# Mutating a minibinder against a bacterial porin

The target is a bacterial porin. The binding site spreads over several β-strands and adjoining loops, where charged side chains mix with aromatic ones.

Target sequence: MTRLLAFIALATGLAASPALGQTSTGAHSVQSGGGSQTHGERPHLLWPRGDWAFSMGAGTDNRSKDASKSLGDPYVSASADWEGEGGLFYAGAGAETIDAGGSDLQLEAFIGMQPELAGFDLDLSVTRQWRIDADPGADADNWEITANVSRSIGKASGRLQFQTSPDGAGATGRWTWVEARLGWTFTDRLKGTAAIGRREQQDSVDYTGWNAGVTWSMSRHLDLDLRWYDTNADPGASEAQYGSALVAAVNYAF

Starting binder, 63 residues: MSRRVRQYLKLKRALKEAKKNGDPDYIDELYSASGSGSSDDEEIRPEARLYTREELQELMESV

Structure prediction before any mutation:
């Protein structure tokens, strides 16, 4: 509780402090239109240009790759994200509450790129994750590499996702994840999606997972999601972690 | 990066371009860019109506 409240306050403070949030204001881009070219030289900028966004989220179960990271318990999250000029490069950091390996807080940081090639959107990223106060001997750190290929045609959308880690958190060893996701845009504010994926791990349960749900974009700031999750993990696997759940979640960006 | 954050950043990028070009019909341009063959999970538009430049500025200032 106390660490959760502190995380929420930190994310709120970052959003309320322009000096911390990075800004594109200033003289780094002087308009040169119209015959007015006498404003002098653009200043040299030594820091990246781009846009920032921040978010806070909450949900009834913290699901990743269809399994619960919170043993079926509610969670909260926050993030700070940067996107470079043109939207090609991005970086960010975030935190979320979990219940895994003795840890109740996971932090992450990532960098990536999202080019468009031949009508497909690609997304390639590397993420580092830390589980705070994990049990002695638990693997508290993780690297993830992610590759997405996606496309939309009219109201329909599709994504293939591949992820891998050389040594996953929670003593899983090396793992891979492959997922296919399909979506349909019912209205400007309502989209349905369903996905199926396979996780294979060196030192833990392999499983197939799936989910289906709807996302309501209530405003430019707010998504609500309602989603059913399930997996086929072997008998004896934790029901809280691998069992089915109906999850409601919100995410607010600013 | 979450879906909502990606959509919000896409909106900020398009708003910046609209201000630079002086385009009063910004939301139609954003809609066209996001719907014309892009294969992004974040293709749900944030709002379903046209905004004036003043309204877009007000929405961005709420950040």
């Amino acid at each position: 509780m106390t660490r959760l409240l502190a995380f929420i306050a930190l994310a709120t403070g970052l959003a309320a402090s322009p000096a911390l949030g990075q800004t594109s204001t200033g003289a780094h881009s002087v308009q040169s239109g119209g015959g007015s070219q006498t404003h002098g030289e653009r200043p040299h900028l030594l820091w990246p240009r781009g846009d920032w966004a921040f978010s806070m989220g909450a949900g009834t179960d913290n699901r990743s790759k269809d399994a619960s990271k919170s043993l079926g318990d509610p969670y909260v999250s926050a993030s700070a994200d940067w996107e470079g000029e043109g939207g090609l490069f991005y970086a960010g950091a975030g935190a979320e509450t979990i219940d895994a390996g003795g840890s109740d807080l996971q932090l992450e940081a990532f960098i990536g790129m999202q080019p468009e090639l031949a009508g497909f959107d690609l997304d390639l990223s590397v993420t580092r994750q830390w589980r705070i106060d994990a049990d002695p001997g638990a693997d508290a750190d993780n690297w993830e590499i992610t590759a997405n290929v996606s496309r939309s045609i009219g109201k329909a959308s599709g994504r293939l996702q591949f992820q891998t880690s050389p040594d996953g958190a929670g003593a899983t060893g090396r793992w891979t994840w492959v997922e296919a996701r399909l979506g349909w845009t019912f209205t400007d504010r309502l989209k349905g999606t369903a996905a199926i994926g396979r996780r294979e791990q060196q030192d833990s349960v392999d499983y197939t997972g799936w989910n289906a749900g709807v996302t309501w974009s209530m405003s430019r700031h707010l998504d609500l999601d309602l989603r059913w999750y399930d997996t086929n993990a072997d008998p004896g696997a934790s029901e809280a972690q691998y069992g089915s759940a109906l999850v409601a979640a919100v995410n607010y960006a600013f | 990066m979450s879906r909502r954050v990606r959509q919000y950043l896409k909106l900020k990028r398009a708003l910046k371009e609209a201000k630079k070009n002086g385009d009063p019909d910004y939301i139609d341009e954003l809609y066209s860019a996001s719907g014309s063959g892009s294969s992004d999970d974040e293709e749900i538009r944030p709002e379903a109506r046209l905004y004036t430049r003043e309204e877009l500025q007000e929405l961005m200032e709420s950040v």

None of these binders has been made or assayed, so all structures and outcomes are computed.

The binder initially docks mainly through helix 1, which lies against target D51, W52, A53, D81 and E83 and reaches across to the target segment from R220 to D223. Each mutant is built on, and compared with, the best design so far, called the template.

## L9S

Binder L9, in helix 1, rests against target D51, W52, A53 and E83. Serine here is predicted to destabilize the complex. The mutant cannot be placed reliably on the target, but a small polar side chain would probably leave much of this patch uncovered.

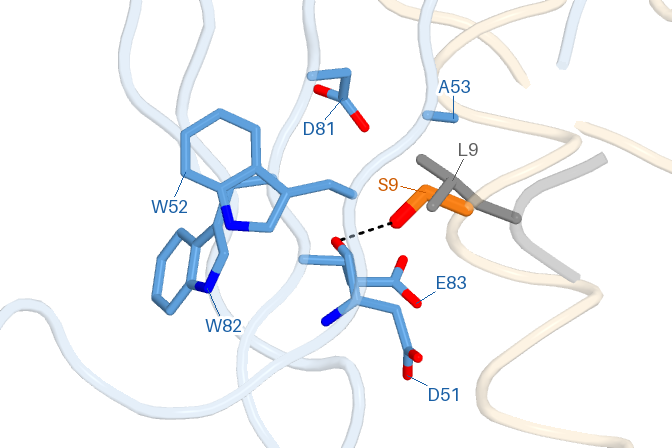
L9S near target D51, W52, A53 and E83, with the old side chain gray, the new one orange and target residues blue. These views use one predicted model apiece and draw its polar contacts as dashes; some don't hold up in repeat predictions, and the text doesn't count them.

## L11K

Also in helix 1, L11 leans on target R220. With lysine in its place, predicted affinity decreases. No dependable pose emerges, though repulsion between the new positive charge and the arginine is a plausible cause.

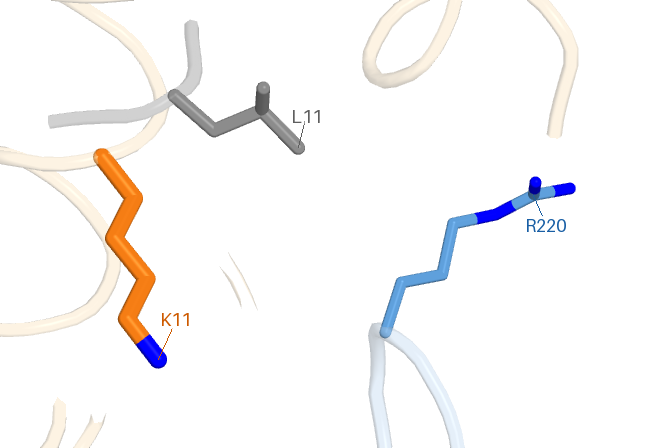
L11K beside target R220.

## L9I/E43V

This pair changes L9, on the target's W52 patch, and E43 in helix 3, which grazes target S152. The mutant is expected to be a weaker binder, and its docking is uncertain. β-branched side chains may suit these helices poorly, but the two effects cannot be separated.

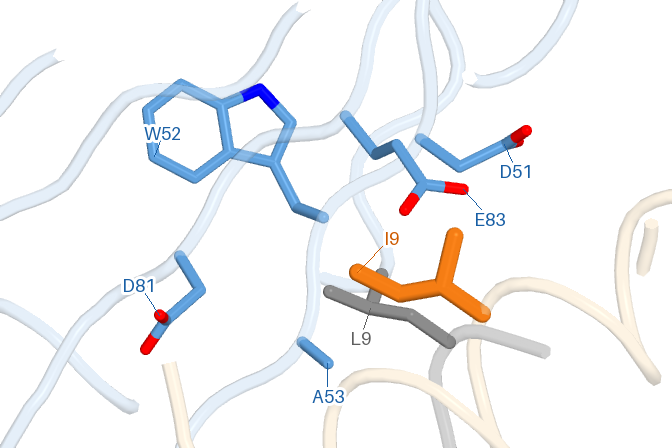
L9I with target D51, W52, A53 and E83.

## R4D/Y31W

R4, in helix 1, forms a salt bridge with target D223 and hydrogen bonds to target S217 and the R220 backbone. Y31, in helix 2, only brushes target D188. Replacing both is expected to hurt, so the starting design remains the template. There is no trustworthy pose to inspect, but an aspartate near D223 would likely turn attraction into repulsion.

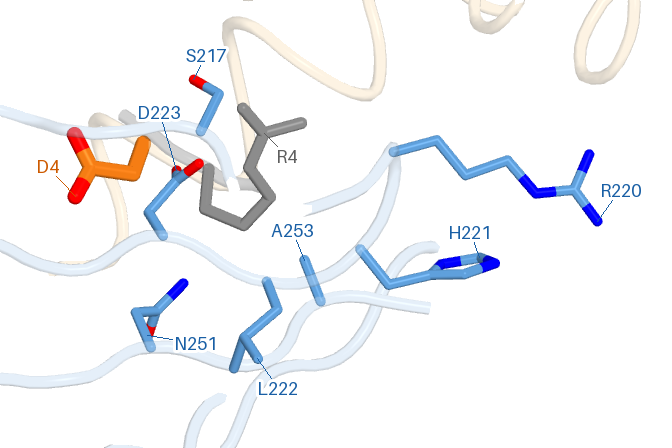
R4D among target S217, R220, D223 and N251.

## K16R/E42K

K16, in helix 1, forms a salt bridge with target D51, while E42, in helix 3, has no lasting target contact. Predicted affinity increases greatly, and this mutant becomes the template.

R16 keeps the salt bridge and adds a hydrogen bond to the backbone of target G50. The pose shifts, bringing binder K12 against target D51 and binder L50 against target R220, while binder R4 and Y8 lose their packing with target R220 and H221, respectively. Arginine's broad guanidinium may help by engaging an acid and a backbone carbonyl together. E42K could also suit the site's many acids from a distance, so neither mutation can take sole credit.

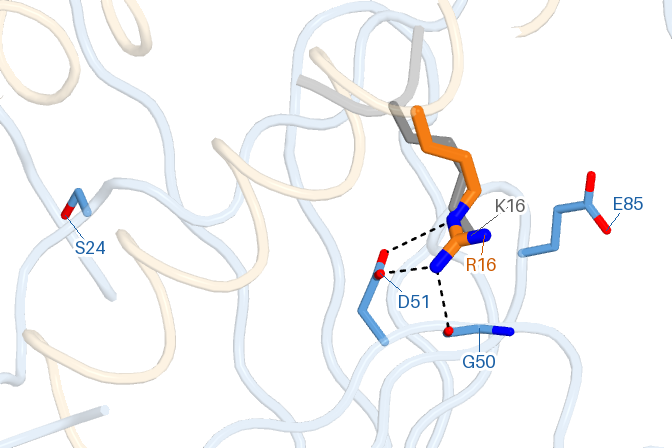
K16R with target G50, D51 and E85.

## P46Q

P46, in helix 3, sits against target D188. Glutamine is predicted to stabilize the complex, and it is carried forward in the template.

Q46 only skims target T185 and D188, but the pose moves again. Binder M1 reaches target F110, and binder R4 gains a hydrogen bond to the target S219 backbone. Binder S2 loses its bond to target N251, and binder R3 leaves target S217 and D223 to lie near the like charge of K191. With such mixed changes, the benefit may come from removing a helical proline and letting the binder settle differently.

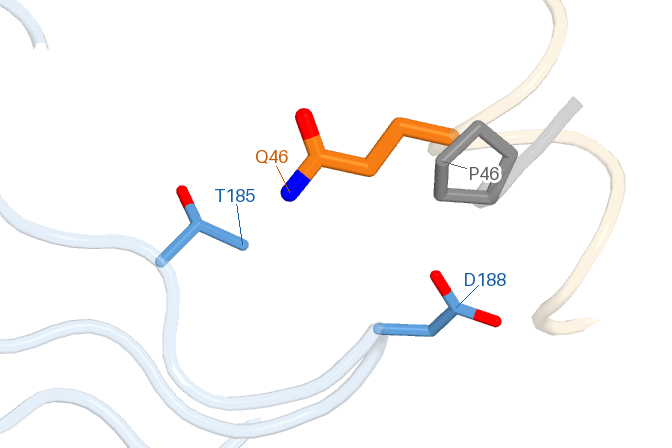
P46Q beside target T185 and D188.

## L9F/D23N

L9 still covers the patch around target W52, and D23 lies in a binder loop with no steady partner. Predicted affinity is essentially unchanged, and the template stays. F9 keeps leucine's contacts and extends to target D81 and W82, but the contact changes that accompanied P46Q at binder positions 1 to 4 are reversed. Gains and losses may cancel.

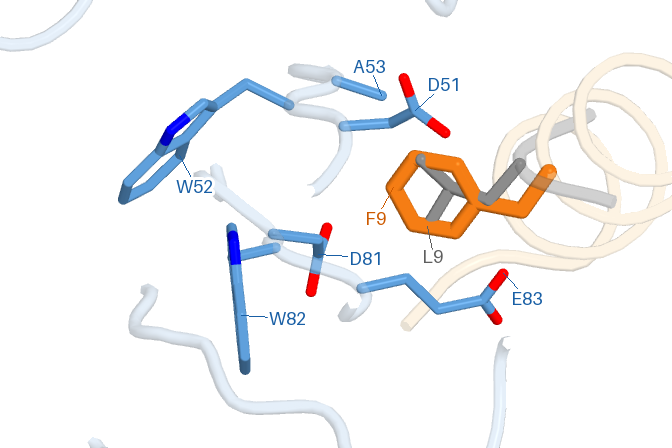
L9F with target W52, A53, D81 and W82.

## M1D/R4V

The binder's N-terminal M1 lies against target D81, Y90 and F110. R4 pairs with target D223 and hydrogen bonds to the S219 and R220 backbone. This mutant is expected to be a much weaker binder. D1 merely grazes target R159, and V4 touches target D223 and A253 without polar bonds. Losing both the aromatic packing and the arginine's network probably explains the large drop.

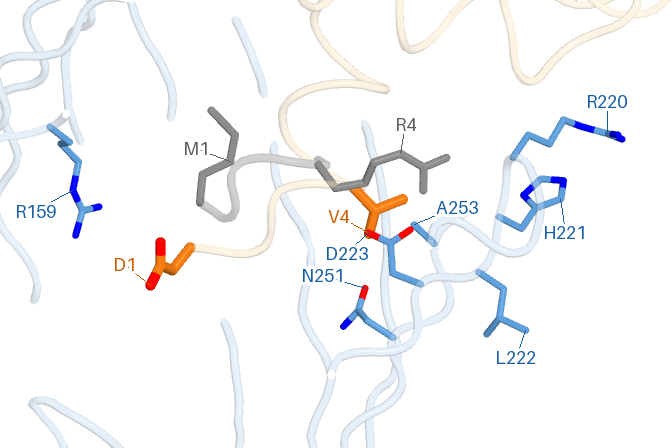
R4V and M1D with target R159, R220, D223 and A253.

## L9F/Y51M

Phenylalanine again replaces L9 on the target's W52 patch, now alongside a mutation of Y51, a binder loop residue touching target R220. Together they are predicted to destabilize the complex. M51 still meets R220, and the other contacts change as in L9F/D23N, so they offer no clear explanation.

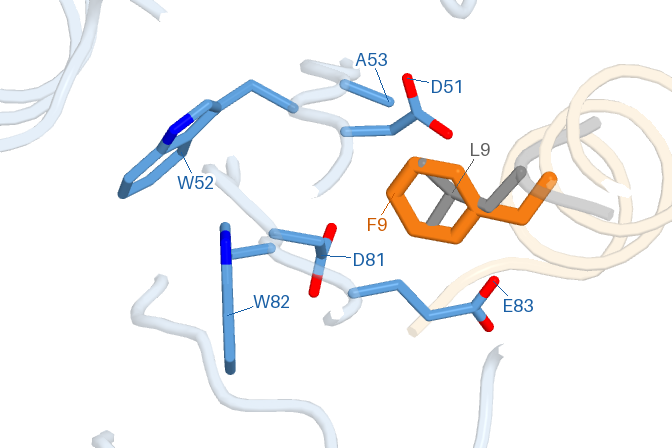
L9F, from L9F/Y51M, near target W52, D81, W82 and E83.

## E61D

E61, in helix 4, makes no persistent contact with the target. Shortening it to aspartate is expected to make little difference, and the mutation is not kept. Binder Q46 picks up a hydrogen bond to the target D188 backbone, but D61 keeps the same charge and stays off the interface, which probably explains the tolerance.

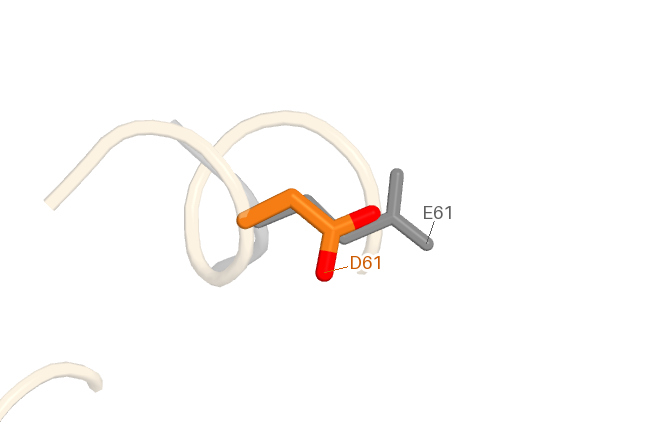
E61D, with no target residue close enough to draw.

## R4N/K12M

R4 holds target D223 and the nearby backbone, while K12, further along helix 1, touches target D51 and hydrogen bonds to the W52 backbone. Predicted affinity decreases. N4 bonds to target N251 but has no salt bridge, M12 retains only the D51 packing, and binder M1 leaves target F110. The neutral replacements seem unable to make up for the lost polar interactions.

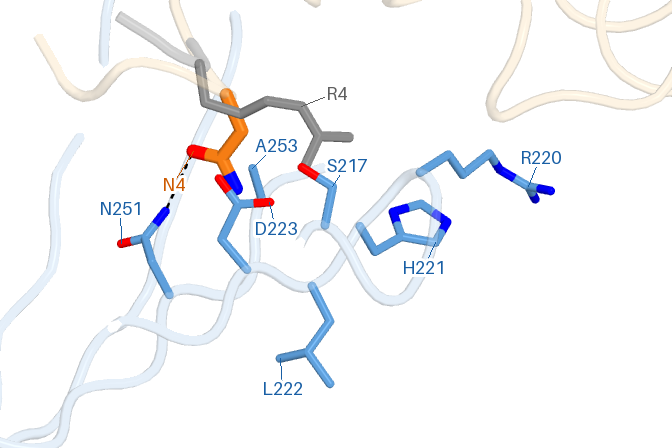
R4N among target R220, D223, N251 and A253.

## V5W/S39V

V5, in helix 1, rests on target D81, and S39, in helix 3, hydrogen bonds to target D121. Changing both is expected to hurt badly. W5 lies instead against target N251, Y252 and A253 and bonds to target S55. V39 touches D121 without a hydrogen bond, and binder R6 loses its bond to target Q114. The indole may be too bulky, the valine may leave an acid unsatisfied, or both.

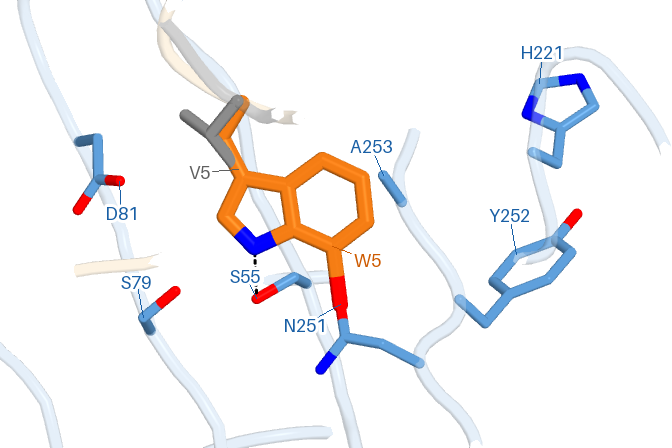
V5W with target S55, D81, N251, Y252 and A253.

## R4E/R16K

R4 is paired with target D223, while R16 bridges to target D51 and now touches target E85. Reversing the first charge and restoring lysine at the second is predicted to destabilize the complex. E4 faces the like charge of D223, K16 keeps its salt bridge but loses E85, and binder M1 slips off target F110. Repulsion is a likely cause, although the reversion may contribute.

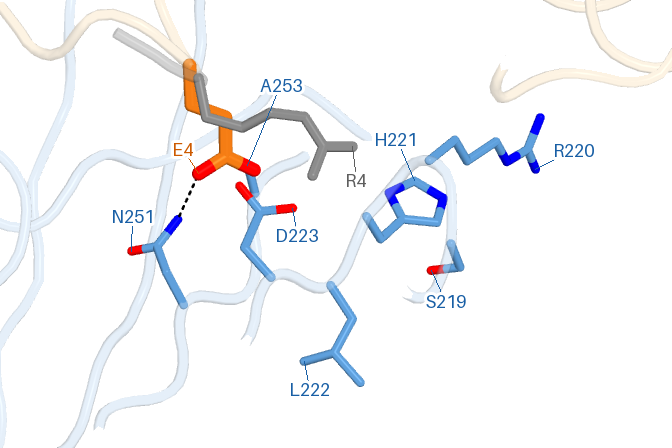
R4E near target S219, R220 and D223.

## A33P

A33 occupies a binder loop with no regular target contact. Proline leaves predicted affinity about the same and is not adopted. It finds no partner either, and the loop apparently accepts a stiffer backbone.

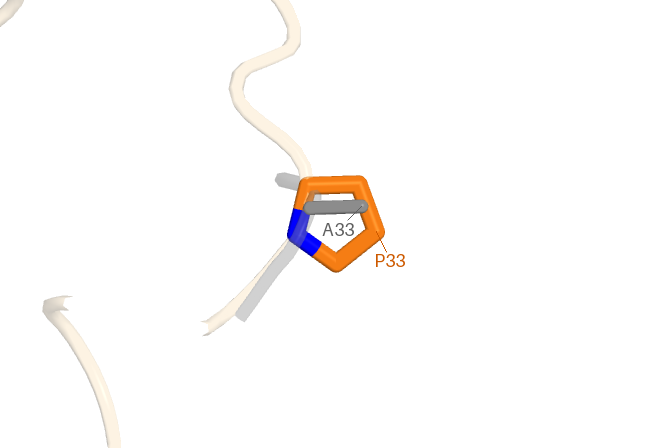
A33P, with no target residue near enough to show.

## Y51M

Binder Y51, which leans on target R220, now changes alone. The mutant is expected to bind about as well as the template, which is retained. M51 preserves the contact, though binder L50 loses its own with R220. Since L9F/D23N is also neutral, the predicted loss in L9F/Y51M may arise from the combination.

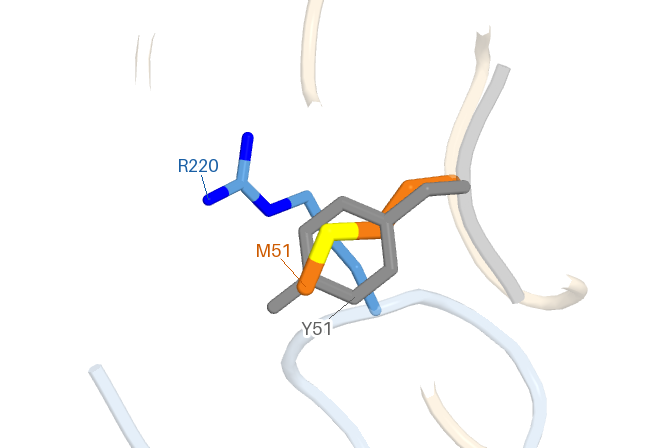
Y51M beside target R220.

## S36G

S36 is another binder loop residue without a stable partner. Glycine is expected neither to help nor to hurt, so serine stays. G36 makes no steady contact either, suggesting that this side chain contributes little.

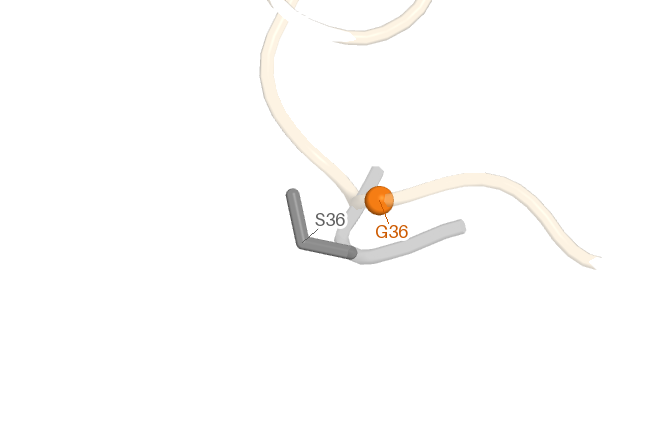
S36G, with no target residue within drawing range.

## R3L

R3, early in helix 1, sits near the like charge of target K191. Predicted affinity holds roughly level with leucine, and the template is unchanged. L3 hardly reaches K191. Any relief may be offset elsewhere: binder R4 loses its bond to target S219, binder R49 loses its salt bridge with target D188, and binder E43 approaches the negative target D121.

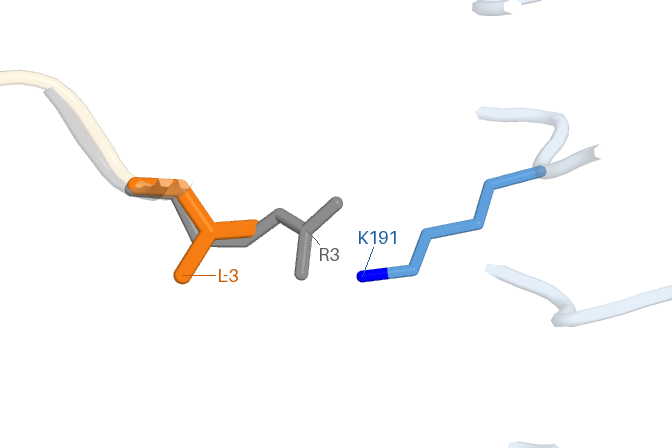
R3L beside target K191.

## R6Q/R13Y

In helix 1, R6 hydrogen bonds to target Q114 and pairs with target D123, while R13 pairs with target E83 and lies over G86 and G87. The double mutant is expected to be a weaker binder. Q6 keeps the hydrogen bond and Y13 rests on target E85 and G86, but both salt bridges disappear, which is the likely cost.

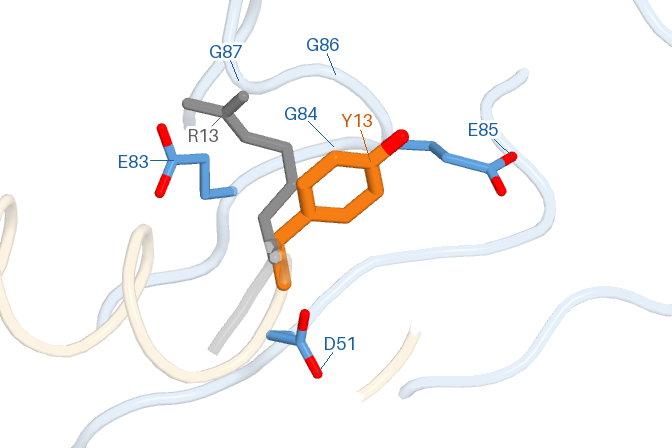
R13Y with target E83, E85, G86 and G87.

## The final design

The best design is K16R/E42K/P46Q. It has a confidently modelled interface and is predicted to bind far more strongly than the starting binder.

Final sequence: MSRRVRQYLKLKRALREAKKNGDPDYIDELYSASGSGSSDDKEIRQEARLYTREELQELMESV

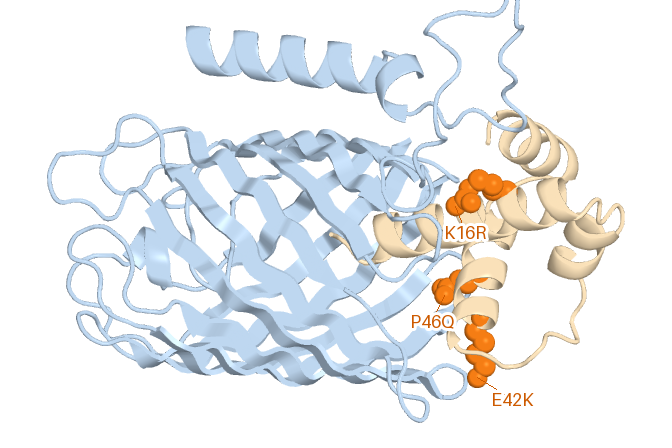
The final complex, with the target pale blue, the binder pale orange and the side chains that differ from the start as orange spheres.

## What this target wants

The predictions favor a basic helix 1 matched to the target's acids: binder R4 with D223, R6 with D123, R13 with E83, and K12 and R16 at D51. Several of these also hydrogen bond to the target. Every mutant lacking R4 is predicted to bind more weakly, although each carries a second mutation.

Between the charges, the models favor nonpolar packing: binder M1 on target Y90 and F110, a compact V5 on target D81, and L9 on the target's W52 patch, where phenylalanine is tolerated in one pairing but not another. They also favor binder R16 together with K42, and glutamine over proline at position 46. Binder L50, Y51 and E55 surround target R220, with E55 supplying a salt bridge, while binder positions 3, 33, 36 and 61 tolerate the substitutions tried.

The predictions argue against serine at binder position 9 and lysine at 11. On the less direct evidence of double mutants, they also discourage acids at 1 or 4, a bulky ring at 5, and giving up the helix 1 salt bridges or the S39 hydrogen bond.